# Antibody swaps against a Roadblock/LAMTOR2 domain

The target is a Roadblock/LAMTOR2 domain-containing protein from Eucestoda.

Target sequence: MLRPRALASALAKVNTGGVQSIMLFSTEGVLLTHTGVIDENEKTKAAIVANIWNIYQKQLELSECETVQEIIIELTRGRLVFTKVASILICIHGSKDIGLGLLRTKINSLVENLQGPLSFLTS

Starting Fv, with heavy (HC) and light (LC) chains each numbered sequentially: VH: EVQLVESGGGLVRPGRSLRLSCTVSGFTLSDSDMSWVRQAPGKGLEWISFILSRALSYTKEYAASVKGRFTISRDDSKNIAYLQMNSLKTEDTAVYYCTRTPVFYWLRPGPLDKTVWGQGTTVTVSS VL: DIQMTQSPSSLSASVGDRVTITCRTSQDIDEVLAWYQQKPGKAPKLLIFDAAKLKTGVPSRFSGSGSGTVFTLTISSLQPEDFAAYYCQQSDTPPFTFGQGTRLEIK

A model of the two together, with the target as the first chain:
């Protein structure tokens, strides 16, 4: 089950080596928890990422019967990877120097640790 | 002032339905997790259901004793939470409390010290 | 479902006594446990959350401790107004079950 210390531990394990921040947020873009200091820019980023996910997911369901598995965005100062676990979106912001393979390994590790504990949110 | 007021209790026959309302004031319902708890005469407290805030997709859960018969819901625009109780049994006789009790607060910021209870409404199921 | 067992089920004590109520859980709930007081005809009142944190406005004679599967509520110097039923509740894993209650009677 998801516990305060278990959540903190799961985040700490992946919040290393080129990871600048990790955010958990609702599919409606409400920031839930994160690593690091939160400001208005971080809340805005959560809303933007949620919109990107929802627009693509909705379009794919309507036309292709597909589901979004993972979205990667390359930025001038780094890269974002985000995916969905139950009804929660997870976004890892990596530095420009982090390898994409490592970044995907980190987010997949986080998904594996959170899938069971968050399963009550699947509906 | 934060206040929760339950209404809709009464005397009903087994097999019938009843809808309880929980009217809230002094806080924003859409940001809140809401629960129902009941207490049969002379018995302890029994958790019945929760409905989470909008941030957690209005996720609902039910105790096994009522699952399939009771439905929790909310109307955030009216600041009212509901408990629809169908197929009532004599063992459903209790005082029903609504409560604002933050849950999974470590998943999001929020003070647990903000727990509030209503005064309860009595439901009696007898033939 | 997580089973919550309180002991004792009832007890009598004198004003000024130190009273301890125990709550045992069927599985590890970390520290996600609350203690409630309920007086006859009234709604429950939160005393302790997160196992040991005192709710604002609750007298300091109330304290909580524990982690994992065993938790205690202690009243260090019992007062006449402490006559009530006491319940533990876990909020780690739905359904958020209550203990069966402890009735405290003051002699």

All structures and binding effects here are computed, not measured.

## 1. HC L56H, HC R108Y and LC D30Y

Q: How do these swaps compare with the starting design, the first reference?

A: Computed binding goes down sharply. In the reference, HC Leu56 rests against target Leu32 and Leu121, HC Arg108 meets target Leu32, and LC Asp30 forms a salt bridge with target Arg5. The variant cannot be placed reliably. Lost hydrophobic packing and lost charge pairing are both plausible causes.

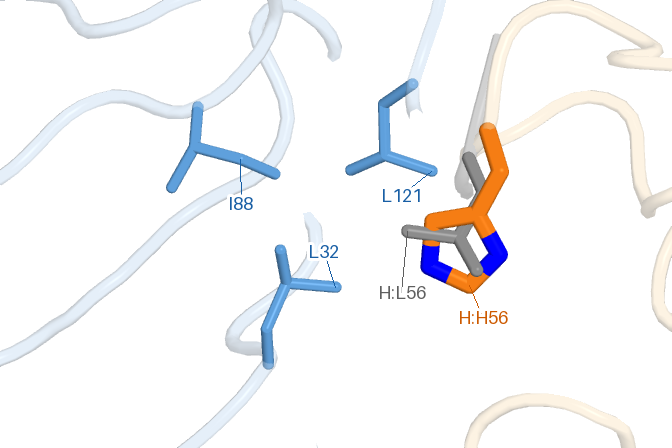
HC L56H is shown near target Leu32, Ile88 and Leu121, with the old side chain gray, the new one orange and target residues blue. These views use one predicted model apiece and draw its polar contacts as dashes; some don't hold up in repeat predictions, and the text doesn't count them.

## 2. HC A55D

Q: What does an aspartate do at this CDR-H2 position?

A: It is expected to reduce affinity. HC Ala55 lies against target Val30, and the variant has no dependable bound arrangement. A charge is probably costly beside that nonpolar side chain.

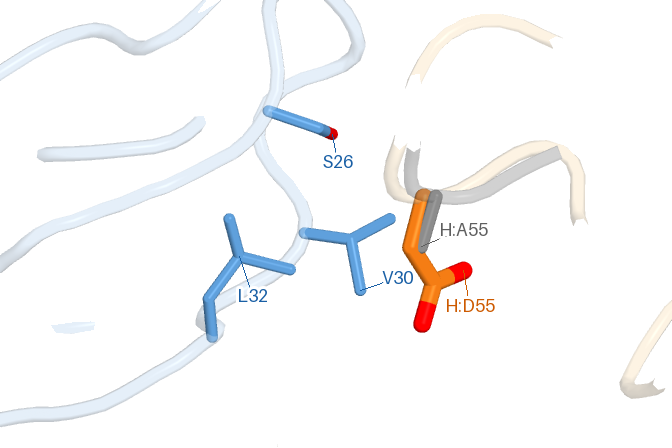
HC A55D is shown with target Ser26, Val30 and Leu32.

## 3. HC F104I

Q: What follows when isoleucine replaces this CDR-H3 ring?

A: Predicted binding is stronger, and the variant becomes the reference. HC Ile104 keeps the phenylalanine's contact with target Phe120 and adds target Met1, which LC Pro94 now also reaches. The smaller, branched side chain may fit this hydrophobic patch more comfortably.

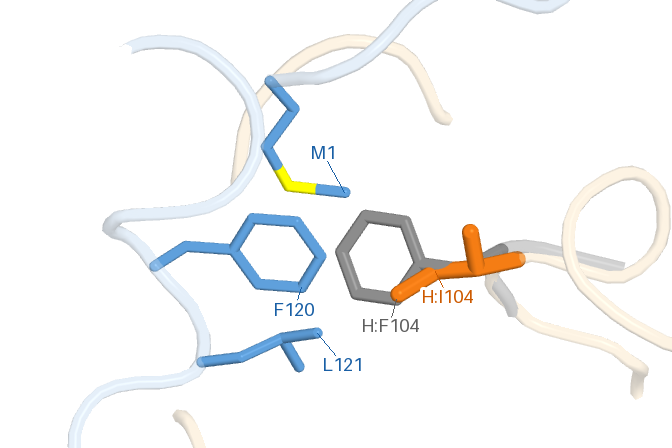
HC F104I is shown with target Met1, Phe120 and Leu121.

## 4. LC D92V

Q: How does valine fare in place of this CDR-L3 aspartate?

A: It outperforms the reference in silico and is carried forward. LC Val92 gives up a salt bridge to target Arg3 and leans against that residue instead. LC Asp30 now pairs with Arg3, and HC Trp106 gains a hydrogen bond to the backbone of target Leu2. These gains may outweigh the lost contacts, including those of HC Ala55 and LC Asp28.

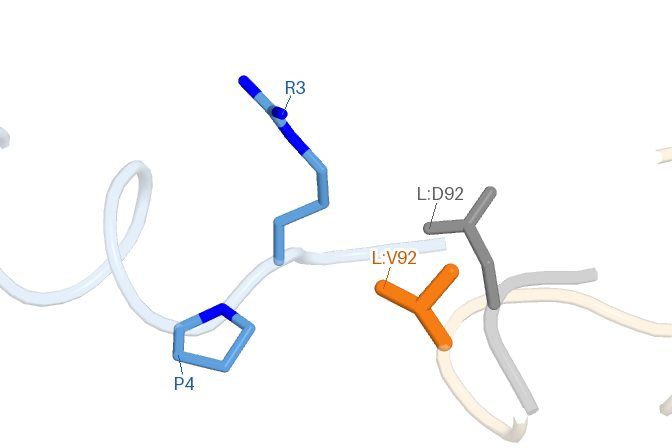
LC D92V is shown with target Arg3 and Pro4.

## 5. HC I104D

Q: What if HC Ile104 becomes an acid of similar size?

A: The swap is predicted to be very harmful. Isoleucine contacts target Phe120, whereas aspartate finds no lasting partner, and HC Trp106 loses target Leu7. The position appears to need a hydrophobic side chain.

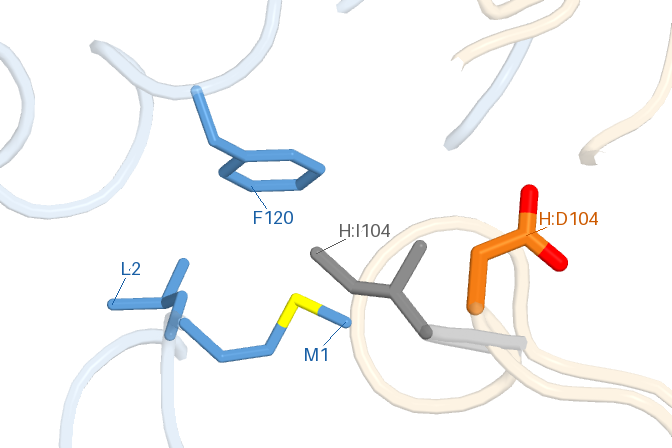
HC I104D is shown with target Met1, Leu2 and Phe120.

## 6. HC S57L

Q: Does a leucine here in CDR-H2 change anything?

A: Computed binding stays about level, so the reference stands. HC Ser57 grazes target Ser87 and Thr122, while leucine settles against Ser87. That polar partner probably offers little hydrophobic reward.

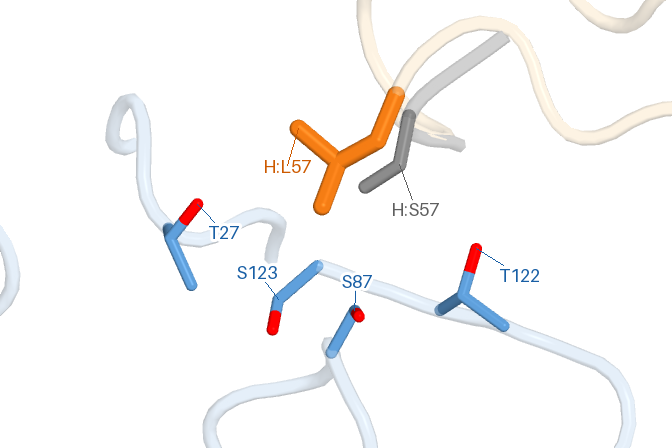
HC S57L is shown with target Thr27, Ser87, Thr122 and Ser123.

## 7. HC S57L, HC L112G and LC I29V

Q: What happens when that leucine comes with swaps in CDR-H3 and CDR-L1?

A: Computed binding goes up, and all three enter the reference. HC Leu57 now meets target Leu121, a nonpolar partner. HC position 112 has no persistent target contact before or after, and LC Val29 only brushes target Arg3. Since HC S57L alone is neutral, its companions may adjust the loops, but their shares cannot be separated.

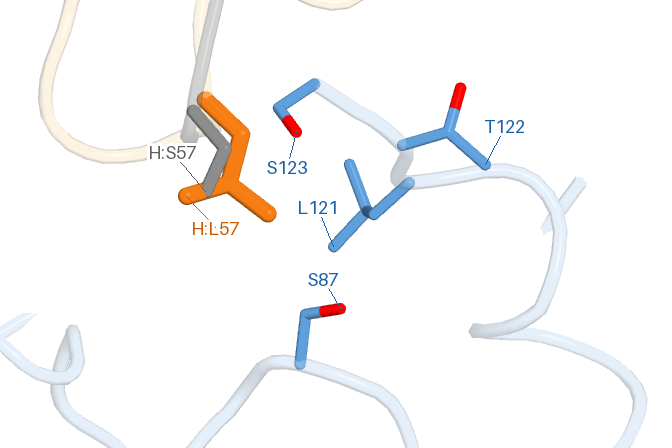
HC S57L is shown with target Ser87, Leu121, Thr122 and Ser123.

## 8. HC L56A

Q: What comes of shortening this CDR-H2 leucine?

A: Predicted binding is much weaker. HC Leu56 spans target Leu32 and Leu121, but alanine scarcely reaches Leu121, and HC Thr59 loses that residue too. Being nonpolar seems insufficient without leucine's reach.

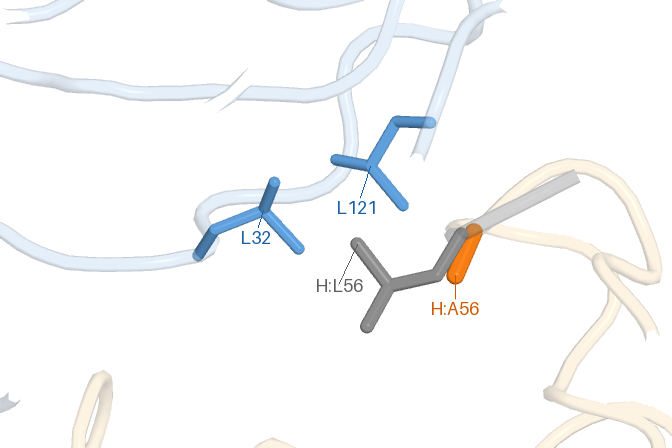
HC L56A is shown with target Leu32 and Leu121.

## 9. HC L57S, HC L107P and LC D30Q

Q: How does a return to serine fare alongside a new proline and glutamine?

A: The variant underperforms badly in silico. HC Ser57 lets go of target Leu121. HC Leu107 contacts target Leu32 and shares a backbone hydrogen bond with Thr33; proline, which lacks a backbone NH, meets target Leu7 and Ala8 instead. Neutral LC Gln30 loses the salt bridges to target Arg3 and Arg5. Any of these losses could contribute.

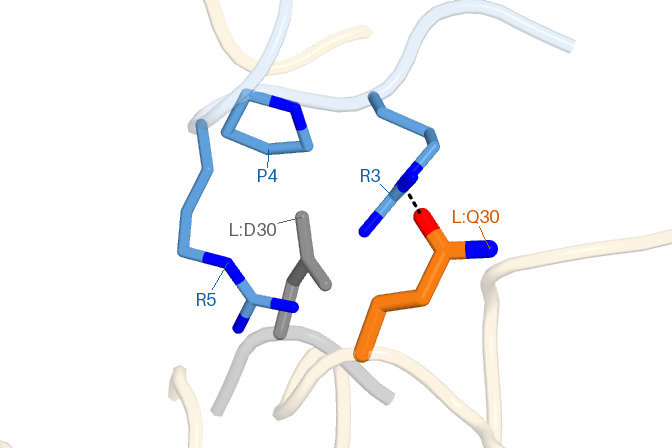
LC D30Q is shown with target Arg3, Pro4 and Arg5.

## 10. HC L57A, HC P109R and LC F96D

Q: What results from trimming CDR-H2 and adding charges to both CDR3 loops?

A: The combination is expected to reduce affinity greatly. HC Ala57 loses target Leu121, and HC Arg109 trades proline's contact with target Leu32 for a hydrogen bond to Thr33. LC Asp96 abandons the ring's contact with target Met1. The new polar bonding apparently cannot repay so much lost packing.

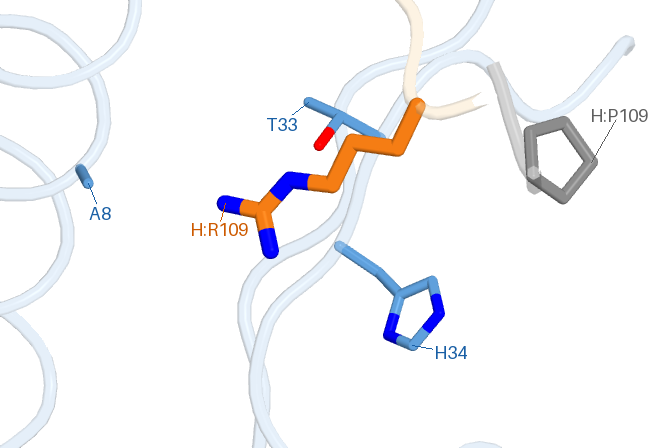
HC P109R is shown with target Ala8, Thr33 and His34, with the old binder overlaid on the new pose.

## 11. HC L57I

Q: Does it matter where this side chain branches?

A: The swap is predicted to be harmless but brings no clear gain, so leucine stays. HC Ile57 keeps target Leu121 and adds Ser87, Thr122 and Ser123. However, HC Ala55 loses target Val30 and HC Leu56 loses target Leu32, so the changes may cancel.

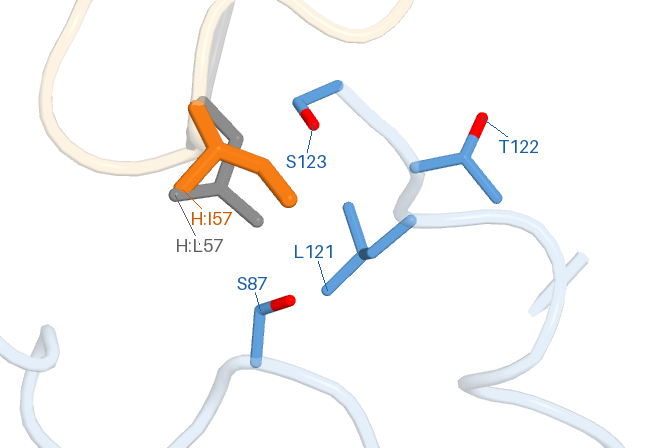
HC L57I is shown with target Ser87, Leu121, Thr122 and Ser123.

## 12. HC L56W

Q: What does a much larger side chain do here?

A: Computed binding goes down steeply. HC Leu56 fits against target Leu32 and Leu121, whereas tryptophan yields no trustworthy complex. Together with the alanine result, this suggests a site that selects for size and shape.

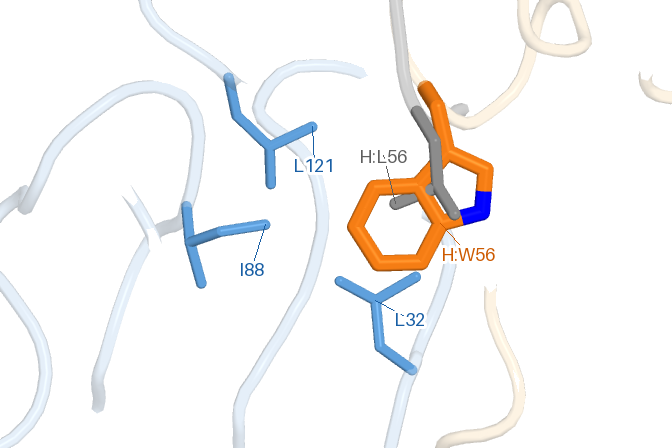
HC L56W is shown with target Leu32, Ile88 and Leu121.

## 13. HC A55P, HC L56P and HC Y58N

Q: How does CDR-H2 respond to two prolines and an asparagine?

A: Predicted binding is far weaker. In the reference, HC Ala55 and Leu56 cover target Val30, Leu32 and Leu121, while HC Tyr58 has no stable partner. The variant's placement is uncertain. Prolines may distort the loop, though losing HC Leu56 could be enough.

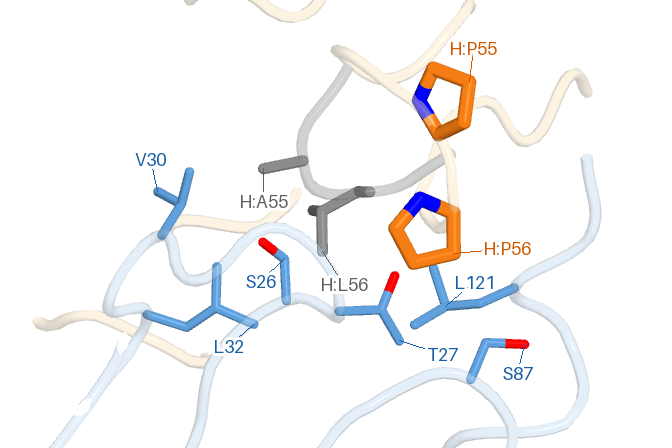
HC L56P and A55P are overlaid on the earlier pose, near target Val30, Leu32 and Leu121.

## 14. HC L107G, LC D30N and LC T93K

Q: What do these swaps across three loops do?

A: Together they are predicted to be severely harmful. No reliable pose emerges, so only the old contacts offer clues. HC Gly107 has no side chain for target Leu32, and LC Asn30 lacks the charge that pairs with target Arg3 and Arg5. LC Lys93 adds a possibly repulsive charge where threonine skims target Met1 and Arg3.

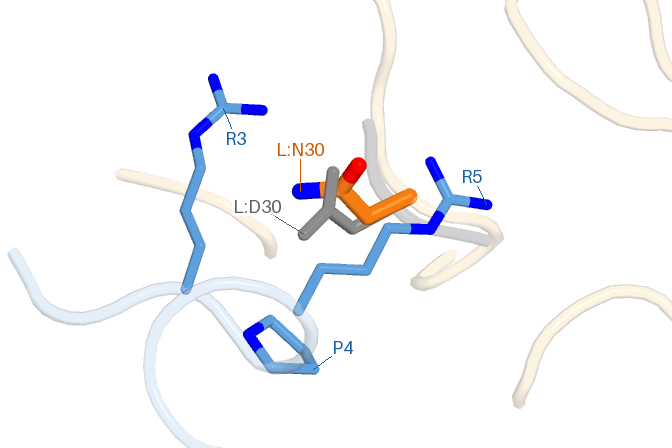
LC D30N is overlaid on the earlier pose, near target Arg3, Pro4 and Arg5.

## 15. HC A55D, HC L56Y and HC L107F

Q: What if two leucines turn aromatic and an alanine turns acidic?

A: This variant underperforms by a wide margin in silico. The original residues engage target Val30, Leu32, Thr33 and Leu121, but their replacements cannot be positioned with confidence. The result echoes HC A55D and L56W, leaving the effect of HC Phe107 itself unknown.

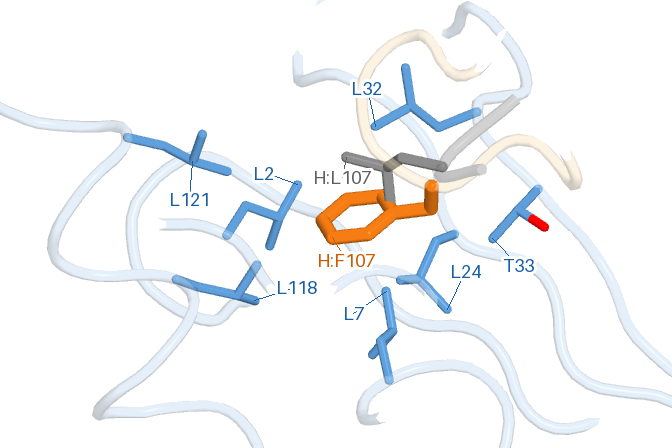
HC L107F is shown with target residues including Leu32, Thr33 and Leu118.

## 16. HC A55P, HC L107D and HC P109I

Q: How does this mix of CDR-H2 and CDR-H3 swaps fare?

A: It is expected to reduce affinity substantially. HC Pro55 retains target Val30. HC Asp107 and Ile109 both lose target Leu32, and the aspartate only grazes target Thr33. HC Trp106 takes up those partners while giving up target Arg3 and its bond to Leu2. The contacts point toward a disturbed CDR-H3, although no swap is isolated.

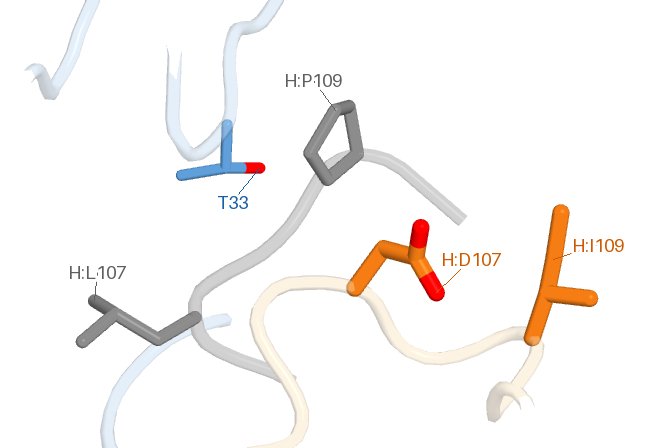
HC L107D and P109I are shown with target Thr33, with the old binder overlaid on the new pose.

## 17. LC E31T

Q: What happens when this CDR-L1 glutamate becomes threonine?

A: Predicted binding is essentially unchanged, and the reference is kept. LC Glu31 forms a salt bridge with target Arg5, while threonine makes no consistent contact. The bridge may be dispensable because LC Asp28 and Asp30 also pair with that arginine.

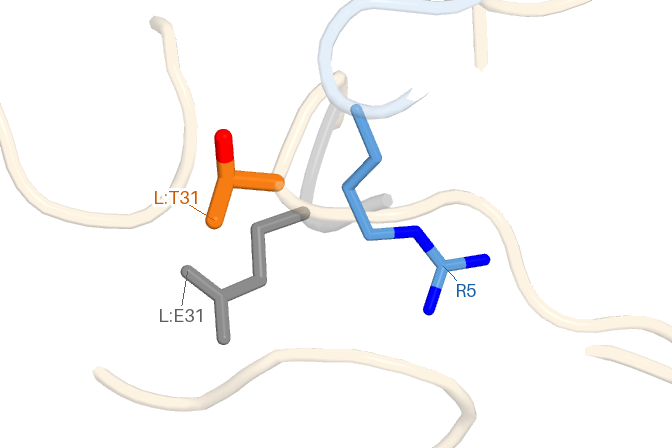
LC E31T is shown with target Arg5.

## The resulting design

The best design is variant 7, carrying HC S57L, F104I and L112G with LC I29V and D92V. Its modelled interface is confident, and its predicted binding is far stronger than the starting design's.

Final sequence: VH: EVQLVESGGGLVRPGRSLRLSCTVSGFTLSDSDMSWVRQAPGKGLEWISFILSRALLYTKEYAASVKGRFTISRDDSKNIAYLQMNSLKTEDTAVYYCTRTPVIYWLRPGPGDKTVWGQGTTVTVSS VL: DIQMTQSPSSLSASVGDRVTITCRTSQDVDEVLAWYQQKPGKAPKLLIFDAAKLKTGVPSRFSGSGSGTVFTLTISSLQPEDFAAYYCQQSVTPPFTFGQGTRLEIK

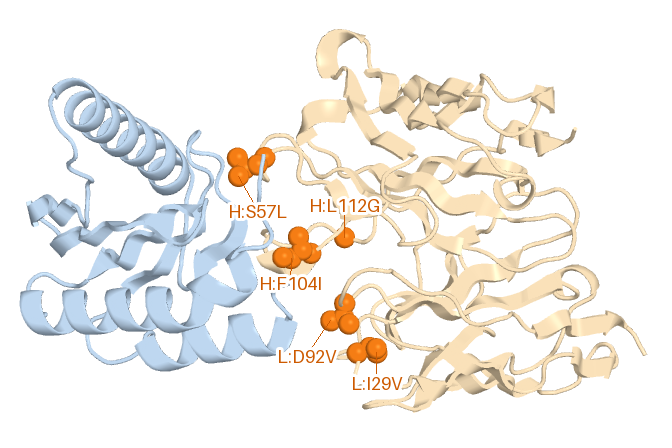
The final complex shows the target in pale blue, the binder in pale orange and the changed side chains as orange spheres.

## What this target wants

The predictions favor hydrophobic cover for target Val30, Leu32 and Leu121. In CDR-H2, that means a small, uncharged residue at HC 55 and above all leucine at HC 56, while HC 57 is more tolerant. In CDR-H3, they favor HC Ile104 against target Met1 and Phe120. HC Leu107 and Pro109 cover target Leu32, though they are only ever swapped in combinations. HC Trp106, never swapped, lies along the target's N-terminal residues.

Around target Arg3 and Arg5, the predictions favor an acidic CDR-L1 centered on LC Asp30, again on evidence from combined swaps. Not every salt bridge is needed: LC 31 accepts threonine, and LC 92 does better with valine.

The changes to avoid, by these predictions, are aspartate at HC 55 or 104, much smaller or larger residues at HC 56, and combinations that strip hydrophobic contacts from CDR-H3 or neutralize LC Asp30.